Researcher: The target is a histidine kinase from Pseudomonas, possibly just one domain of it, and the binder is a nanobody.

Target sequence: MDDDDAKHGNVRTFQQDAKRLLAVADDCMAHLHLIANDPDACRCLGTALAALVRRSALAGVDEVTRHAEQLRYLLYGACQQRCLAGPVLPCAQACLTLLAWQLELLDPQTCRIGLDEQEQHRLLDDLTSALYLAGLRGHPSRSPLAFSRAAEDP

Starting nanobody: QVQLQESGGGLVQAGGSLRVSCAASGRISEDATMAWFRQAPGKEREFLAAMADDRPTPYGDSVRGRFTISRDYAKNSVDLQLDGLRPEDTAVYYCAALYSETGNTFSLWLAYWGQGTQVTVSS

Predicted complex (target, then binder):
Amino acid sequence: MDDDDAKHGNVRTFQQDAKRLLAVADDCMAHLHLIANDPDACRCLGTALAALVRRSALAGVDEVTRHAEQLRYLLYGACQQRCLAGPVLPCAQACLTLLAWQLELLDPQTCRIGLDEQEQHRLLDDLTSALYLAGLRGHPSRSPLAFSRAAEDP
Amino acid sequence: QVQLQESGGGLVQAGGSLRVSCAASGRISEDATMAWFRQAPGKEREFLAAMADDRPTPYGDSVRGRFTISRDYAKNSVDLQLDGLRPEDTAVYYCAALYSETGNTFSLWLAYWGQGTQVTVSS
Repeated sequence: MDDDDAKHGNVRTFQQDAKRLLAVADDCMAHLHLIANDPDACRCLGTALAALVRRSALAGVDEVTRHAEQLRYLLYGACQQRCLAGPVLPCAQACLTLLAWQLELLDPQTCRIGLDEQEQHRLLDDLTSALYLAGLRGHPSRSPLAFSRAAEDP
Repeated sequence: QVQLQESGGGLVQAGGSLRVSCAASGRISEDATMAWFRQAPGKEREFLAAMADDRPTPYGDSVRGRFTISRDYAKNSVDLQLDGLRPEDTAVYYCAALYSETGNTFSLWLAYWGQGTQVTVSS
């Protein structure tokens, strides 16, 4: 079997698997919009993103791997600190939505997405900022202290 | 078959405004993630903003501070308001949608693309 044919088959298989994993993540997000910080939805989201990172790395799709890894890292922290609520949710959804478009645009022959990265960086910055405001700053508090009156202090 | 039709493009002077609209057949815009992209000749396609489901989206409000995405449920459309236009905004603007019809359909969703609408900004 030619190694080039095996590589192209791996990327196409990855695209199908990745779309499925991202659809699972999207369902987890829909649940989190109804019940913030739900442990089952957080676990499901984390598992889907971890699988996406693993599969994209194995397929050699570096652009997806980098984006998914950054998102997974941020959302893992949010889940652990029960900050996956409020303004964090729309920012996380935006990142997942862009990942969906990146997967749709991925060219299996070149392993390139062909999409400008400016908005990806902006959306990750927005998510990071939302997480910082939600309570990742230096208050040693429990959920859901991030939106408490202490967090509203001018 | 789902179809997306863009409208509202055209020629405008620098500093001007345009509103581009994407009308969808059926109920796709209520149940789908709708997005706007653009592509200038010789450049990579650029993601501009997206609108997910029936929730107001924060995506469009933060894109460059000049573009705003909105949904019109009565018209079944997703619009992109382009303010403060500059010659470098000249591009074909594309509407797109990601749609999954059932909760356990395939794990795959279907992508739909409009034909695009030309926006040309002159100095």

What is the site like?

Modeller: It is mostly helical, with an adjoining loop. The starting binder's framework and CDR residues gather around target Trp101, while CDR3 reaches target Lys19 and Leu22. Numbering is sequential along each chain, not an antibody scheme. All structures and outcomes here are computed predictions, not measurements.

Researcher: What happens with binder edits Ala50 to Leu, Arg55 to Pro, Leu98 to Val and Ser107 to Ala?

Modeller: Predicted affinity falls sharply, and the variant cannot be placed reliably. Binder Leu98 originally rests against target Trp101, so a shorter valine might leave a gap, though any of the edits could be responsible.

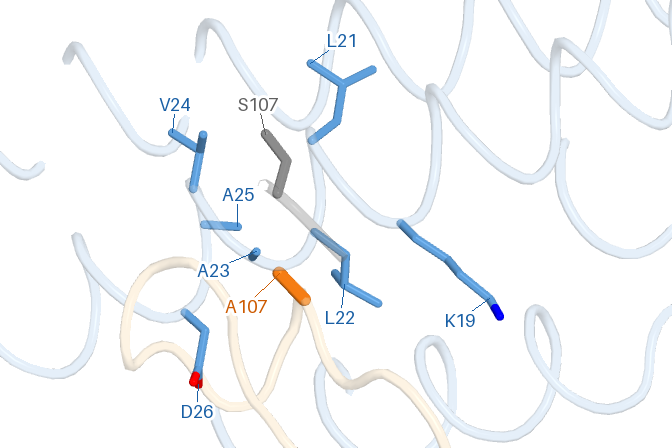
Ser107 to Ala is overlaid on the earlier pose near target Lys19 and Ala23, with the old side chain gray, the new orange and target residues blue. Throughout, dashed lines are the polar contacts of just the one model drawn; the text follows the consensus of the predictions, so the two can differ.

Researcher: What about Ala50 to Val, Pro58 to Asp, Ala96 to Ser and Leu98 to Phe?

Modeller: This is predicted to be strongly deleterious, again without a trustworthy structure. In the parent sequence, binder Ala96 and Leu98 both meet target Trp101, where added polarity or bulk may fit poorly.

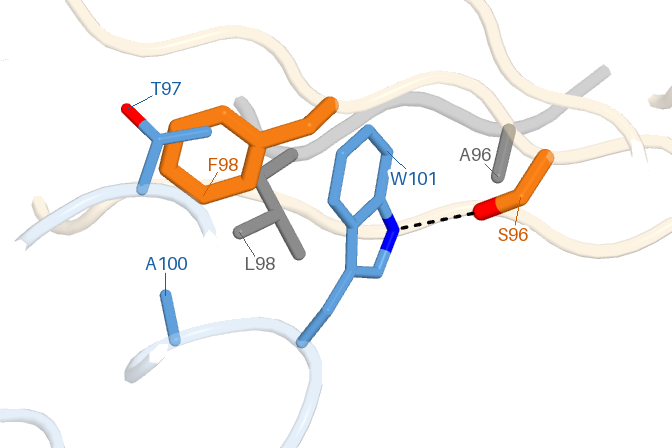
Leu98 to Phe and Ala96 to Ser appear beside target Thr97, Ala100 and Trp101.

Researcher: And Asp54 to Gln, Ser100 to Lys and Leu108 to Gln?

Modeller: These are predicted to be beneficial, and the variant becomes the parent sequence. In CDR3, Ser100 has no stable partner, whereas lysine lies against target Ala23 and forms salt bridges with target Asp26 and Asp27. Binder Arg55 also pairs with that Asp26, so complementing the acidic patch is a plausible explanation. Binder Gln108 keeps target Lys19 but loses Gln16, and binder position 54 has no lasting contact either way.

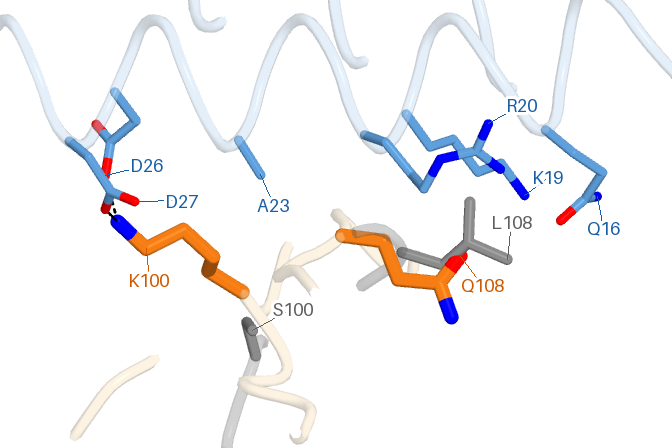
Leu108 to Gln and Ser100 to Lys are shown with target Gln16, Lys19, Asp26 and Asp27.

Researcher: How do Tyr59 to Leu, Phe106 to Ser and Ser107 to Ala fare?

Modeller: They are predicted to be harmful. Binder Tyr59, in CDR2, covers target Ala94 and Thr97, and binder Phe106 leans on target Arg20. Their smaller replacements only graze the target, suggesting that lost packing matters. Binder position 107 stays peripheral.

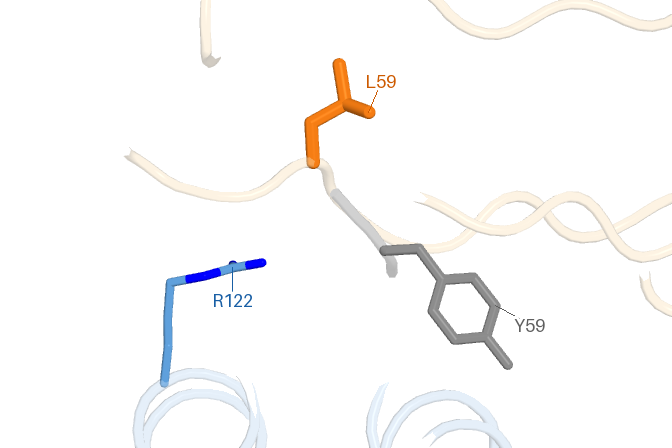
Tyr59 to Leu appears near target Arg122, with the old binder overlaid on the new pose.

Researcher: What of Ala32 to Gly, Pro56 to Thr, Gln108 to Thr and Trp109 to Phe?

Modeller: Predicted affinity rises, and these edits carry forward. In CDR3, Phe109 gives up tryptophan's hydrogen bond to the target Leu22 backbone, but keeps the packing on target Leu22, Ala23 and Asp26 and adds Ala100. Binder Thr56 settles against target Gln93, while binder Thr108 loosens from target Lys19 and binder Gly32 has no stable contact. The smaller ring may fit better, but its effect is not isolated.

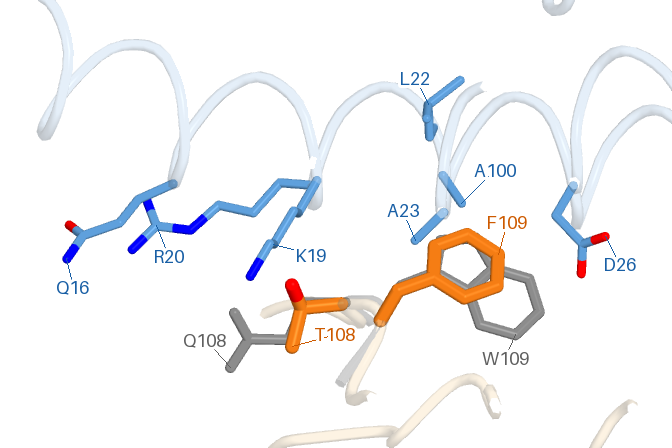
Trp109 to Phe and Gln108 to Thr are shown with target Lys19, Leu22, Ala23 and Ala100.

Researcher: Suppose the edits are Arg55 to Gly, Lys100 to Leu, Thr105 to Gly and Phe106 to Tyr?

Modeller: That variant is predicted to be very harmful. Binder Arg55 and Lys100 supply salt bridges to the target's acidic patch, and neutral replacements remove them, along with the arginine's hydrogen bonds. That seems the likeliest cause, since binder position 106 still meets target Arg20 and binder position 105 remains without a partner.

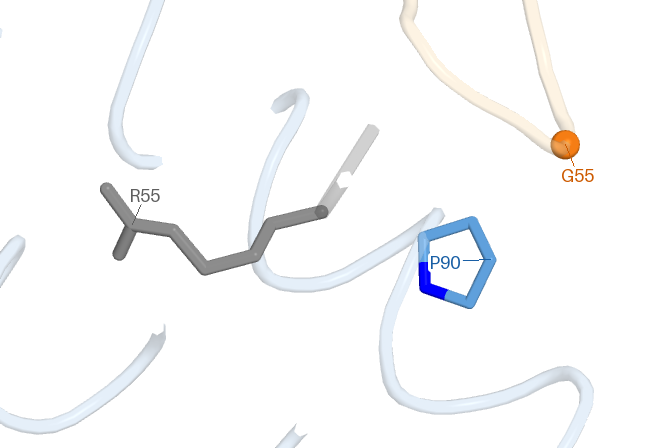
Arg55 to Gly appears near target Pro90, with the old binder overlaid on the new pose.

Researcher: And Thr56 to Trp, Leu98 to Phe, Lys100 to Gly and Phe109 to His?

Modeller: Predicted affinity falls steeply, and no dependable pose emerges. Glycine cannot make the lysine's salt bridges, and histidine is more polar than the ring it replaces, but these explanations remain guesses.

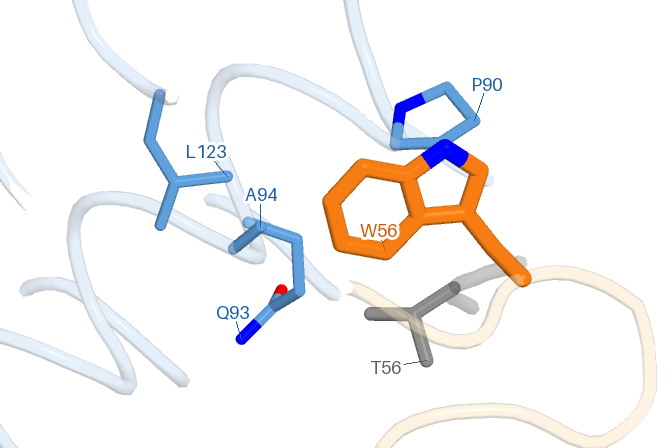
Thr56 to Trp is overlaid on the earlier pose beside target Pro90, Gln93 and Ala94.

Researcher: What do Arg55 to Ile, Thr57 to Ile and Tyr59 to Leu do?

Modeller: They are predicted to be deleterious. Binder Ile57 gains packing on target Ala94, Thr97 and Leu123, largely ground that binder Tyr59 vacates. Binder Ile55 still meets target Gln93 but lacks arginine's hydrogen bonds and salt bridge to target Asp26. The new nonpolar contact apparently fails to compensate.

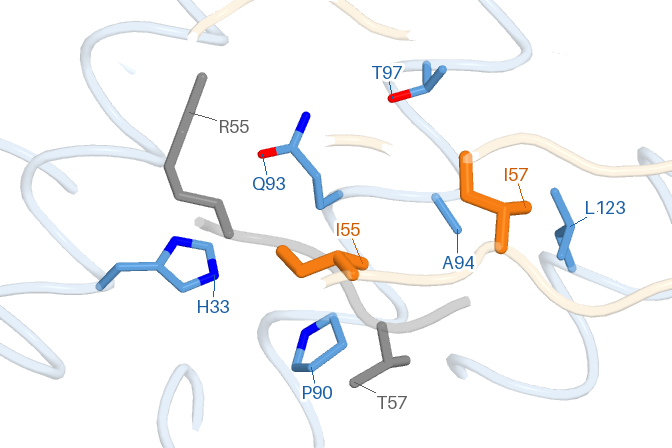
Arg55 to Ile and Thr57 to Ile appear with target Gln93, Ala94 and Leu123, the old binder overlaid on the new pose.

Researcher: How about Ala52 to Ser, Pro58 to Ile and Phe106 to Tyr?

Modeller: This set is predicted to be helpful and gives the new parent sequence. In CDR2, Pro58 has no steady contact by this stage, whereas isoleucine nestles against target Ala94, Thr97, Leu98 and Leu123, a mostly nonpolar patch that plausibly suits it. Binder Ser52 picks up target Gln93 and Thr97, and binder Thr33 gains a hydrogen bond to target Trp101. Binder position 106 loses target Arg20. The credit belongs to the edits together.

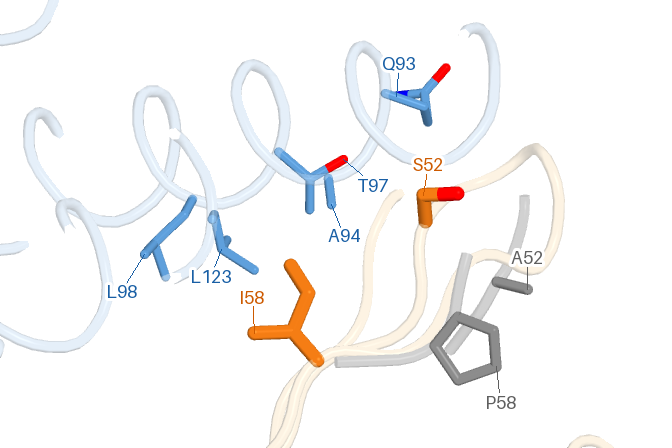
Pro58 to Ile and Ala52 to Ser appear with target Gln93, Thr97, Leu98 and Leu123, the old binder overlaid on the new pose.

Researcher: What follows from Asp53 to Val, Ile58 to Tyr, Tyr59 to Glu and Ser107 to Tyr?

Modeller: A large fall in predicted affinity. Binder Tyr58 loses target Thr97 and Leu98, and binder Thr33 leaves target Trp101. Binder Tyr107 gains target Ala23, Val24 and Asp27, which seemingly cannot offset the losses.

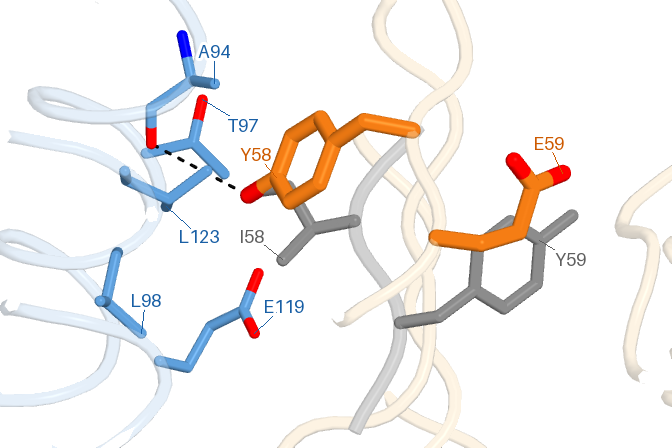
Ile58 to Tyr and Tyr59 to Glu are shown with target Ala94, Glu119 and Leu123.

Researcher: And Asp53 to Lys, Ile58 to Leu, Leu98 to Ser and Ala111 to Leu?

Modeller: The combination is predicted to be highly deleterious, leaving the binder's placement uncertain. In the parent sequence, binder Leu98 covers target Ala100, Trp101 and Glu104, and binder Ala111 also meets that glutamate. Serine may underfill this space, while the added leucine at 111 may crowd it.

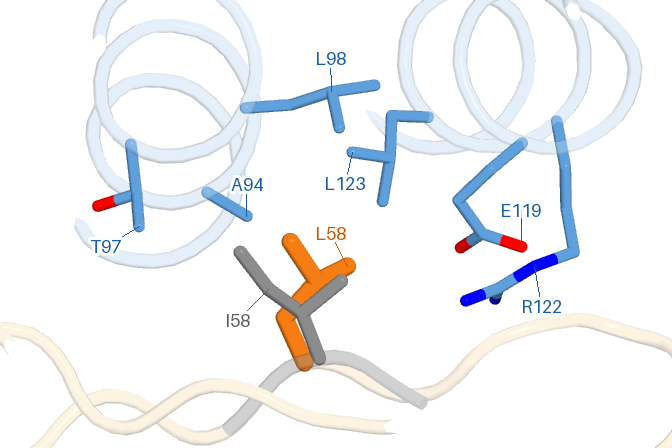
Ile58 to Leu is shown with target Ala94, Thr97, Leu98 and Leu123.

Researcher: What about Ile58 to Asp, Leu98 to Asp, Ser107 to Leu and Phe109 to Tyr?

Modeller: They are predicted to be severely harmful, and the binder shifts to another pose. Its Asp58 pairs with target Arg137 and its Leu107 meets target Tyr132 and Leu136, while its positions 98 and 109 lose their packing. Burying carboxylates at the original site is probably costly.

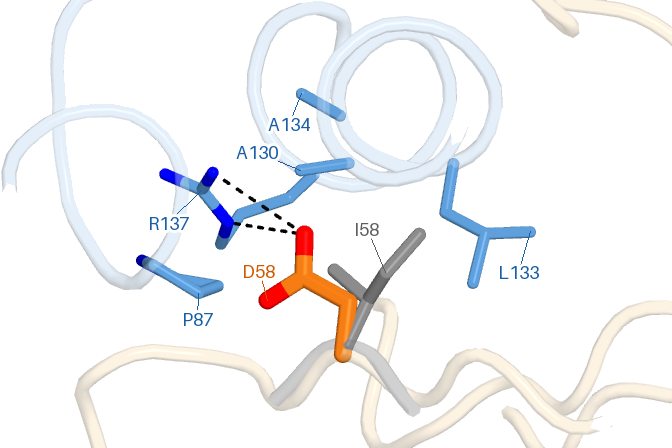
Ile58 to Asp appears with target Pro87, Leu133 and Arg137, the old binder overlaid on the new pose.

Researcher: How does the variant with Thr33 to Ser, Asp53 to Lys and Leu98 to Arg compare?

Modeller: Its predicted affinity falls, even though binder Lys53 forms a salt bridge with target Asp26 and binder Arg98 with target Glu104. In CDR1, Ser33 keeps the hydrogen bond to target Trp101 but loses threonine's packing there and on target Thr97. That loss, or the cost of stripping water from the arginine, may dominate; the contacts do not settle it.

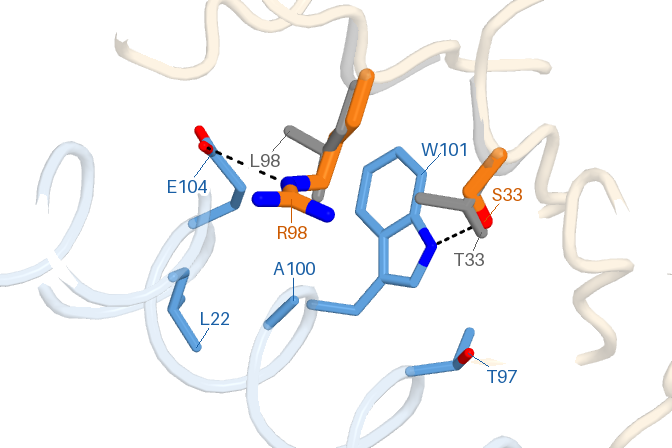
Leu98 to Arg and Thr33 to Ser are shown with target Thr97, Trp101 and Glu104.

Researcher: And Met34 to Phe, Asp53 to Glu and Tyr59 to Gly?

Modeller: These are predicted to be strongly deleterious. Binder position 34 still only brushes target Trp101, binder Glu53 keeps a negative charge near target Asp26, and binder Gly59 gains a backbone hydrogen bond to target Glu119. That explains little. The harm may be indirect, as binder Thr33 loses target Trp101 and binder Ser52 loses target Gln93.

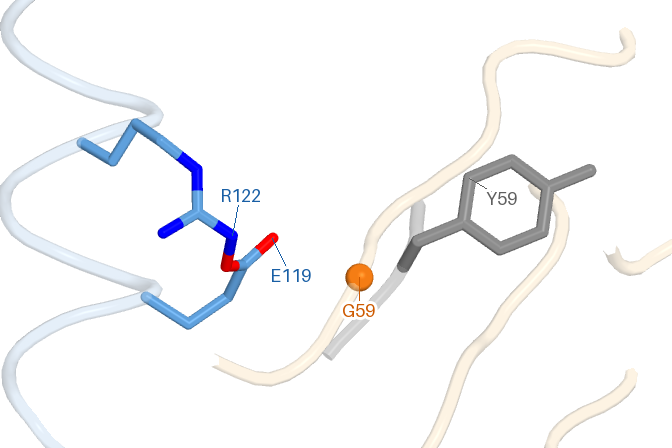
Tyr59 to Gly is shown with target Glu119 and Arg122.

Researcher: What happens with Asp53 to Gly, Thr56 to Ala and Ile58 to Leu?

Modeller: Predicted affinity falls a long way. Binder Ala56 loses threonine's hold on target Gln93 and Ala94. Binder Leu58 keeps target Ala94 and Leu123 but misses Thr97 and Leu98, hinting that branching matters as well as hydrophobicity. Removing the binder's acid near target Asp26 does not rescue the variant.

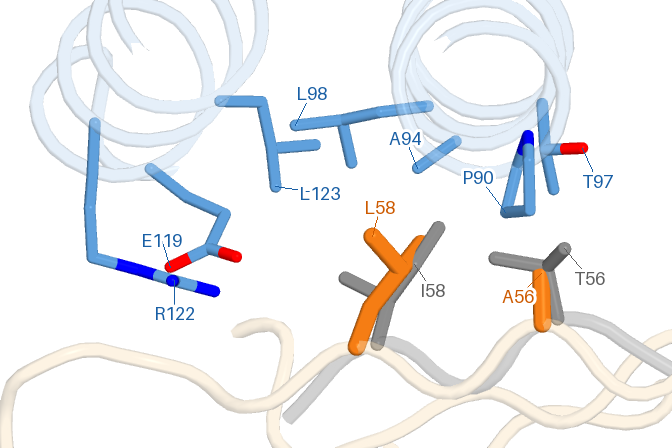
Ile58 to Leu and Thr56 to Ala are shown with target Ala94, Thr97, Leu98 and Leu123.

Researcher: Which design comes out best overall?

Modeller: The one that differs from the start by Ala32 to Gly, Ala52 to Ser, Asp54 to Gln, Pro56 to Thr, Pro58 to Ile, Ser100 to Lys, Phe106 to Tyr, Leu108 to Thr and Trp109 to Phe. It is predicted to be far better than the start, with a confidently modelled interface.

Final sequence: QVQLQESGGGLVQAGGSLRVSCAASGRISEDGTMAWFRQAPGKEREFLAAMSDQRTTIYGDSVRGRFTISRDYAKNSVDLQLDGLRPEDTAVYYCAALYKETGNTYSTFLAYWGQGTQVTVSS

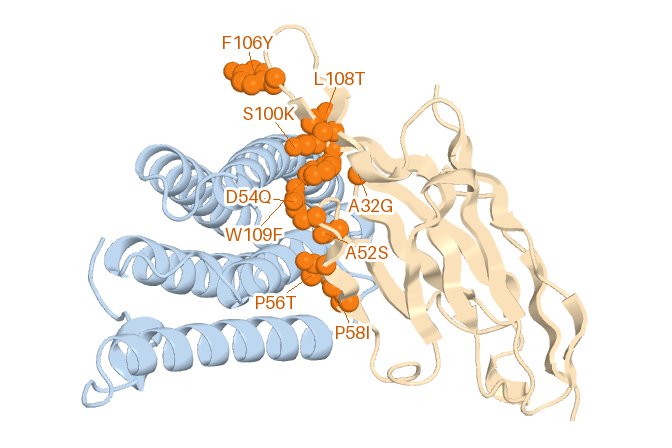
The whole final complex has the target in pale blue, the binder in pale orange and side chains that differ from the start as orange spheres.

Researcher: So what does this target want from a binder?

Modeller: Because the edits come in groups, each preference is an inference. The predictions favor enclosing target Trp101 with binder Thr33, Ala35, Phe37, Ala96 and Leu98. They also favor a positive side chain at binder position 100 facing target Asp26 and Asp27, isoleucine at binder position 58 against target Leu98 and Leu123, and phenylalanine at binder position 109 beside target Leu22. Small polar binder residues at 52 and 56 appear to suit target Gln93.

They argue against replacing binder Leu98, Arg55 or Tyr59, although the latter two are not prominent in the final interface. They also disfavor removing the binder's Lys100 charge, putting acids against the nonpolar patches, and trading close packing for extra salt bridges.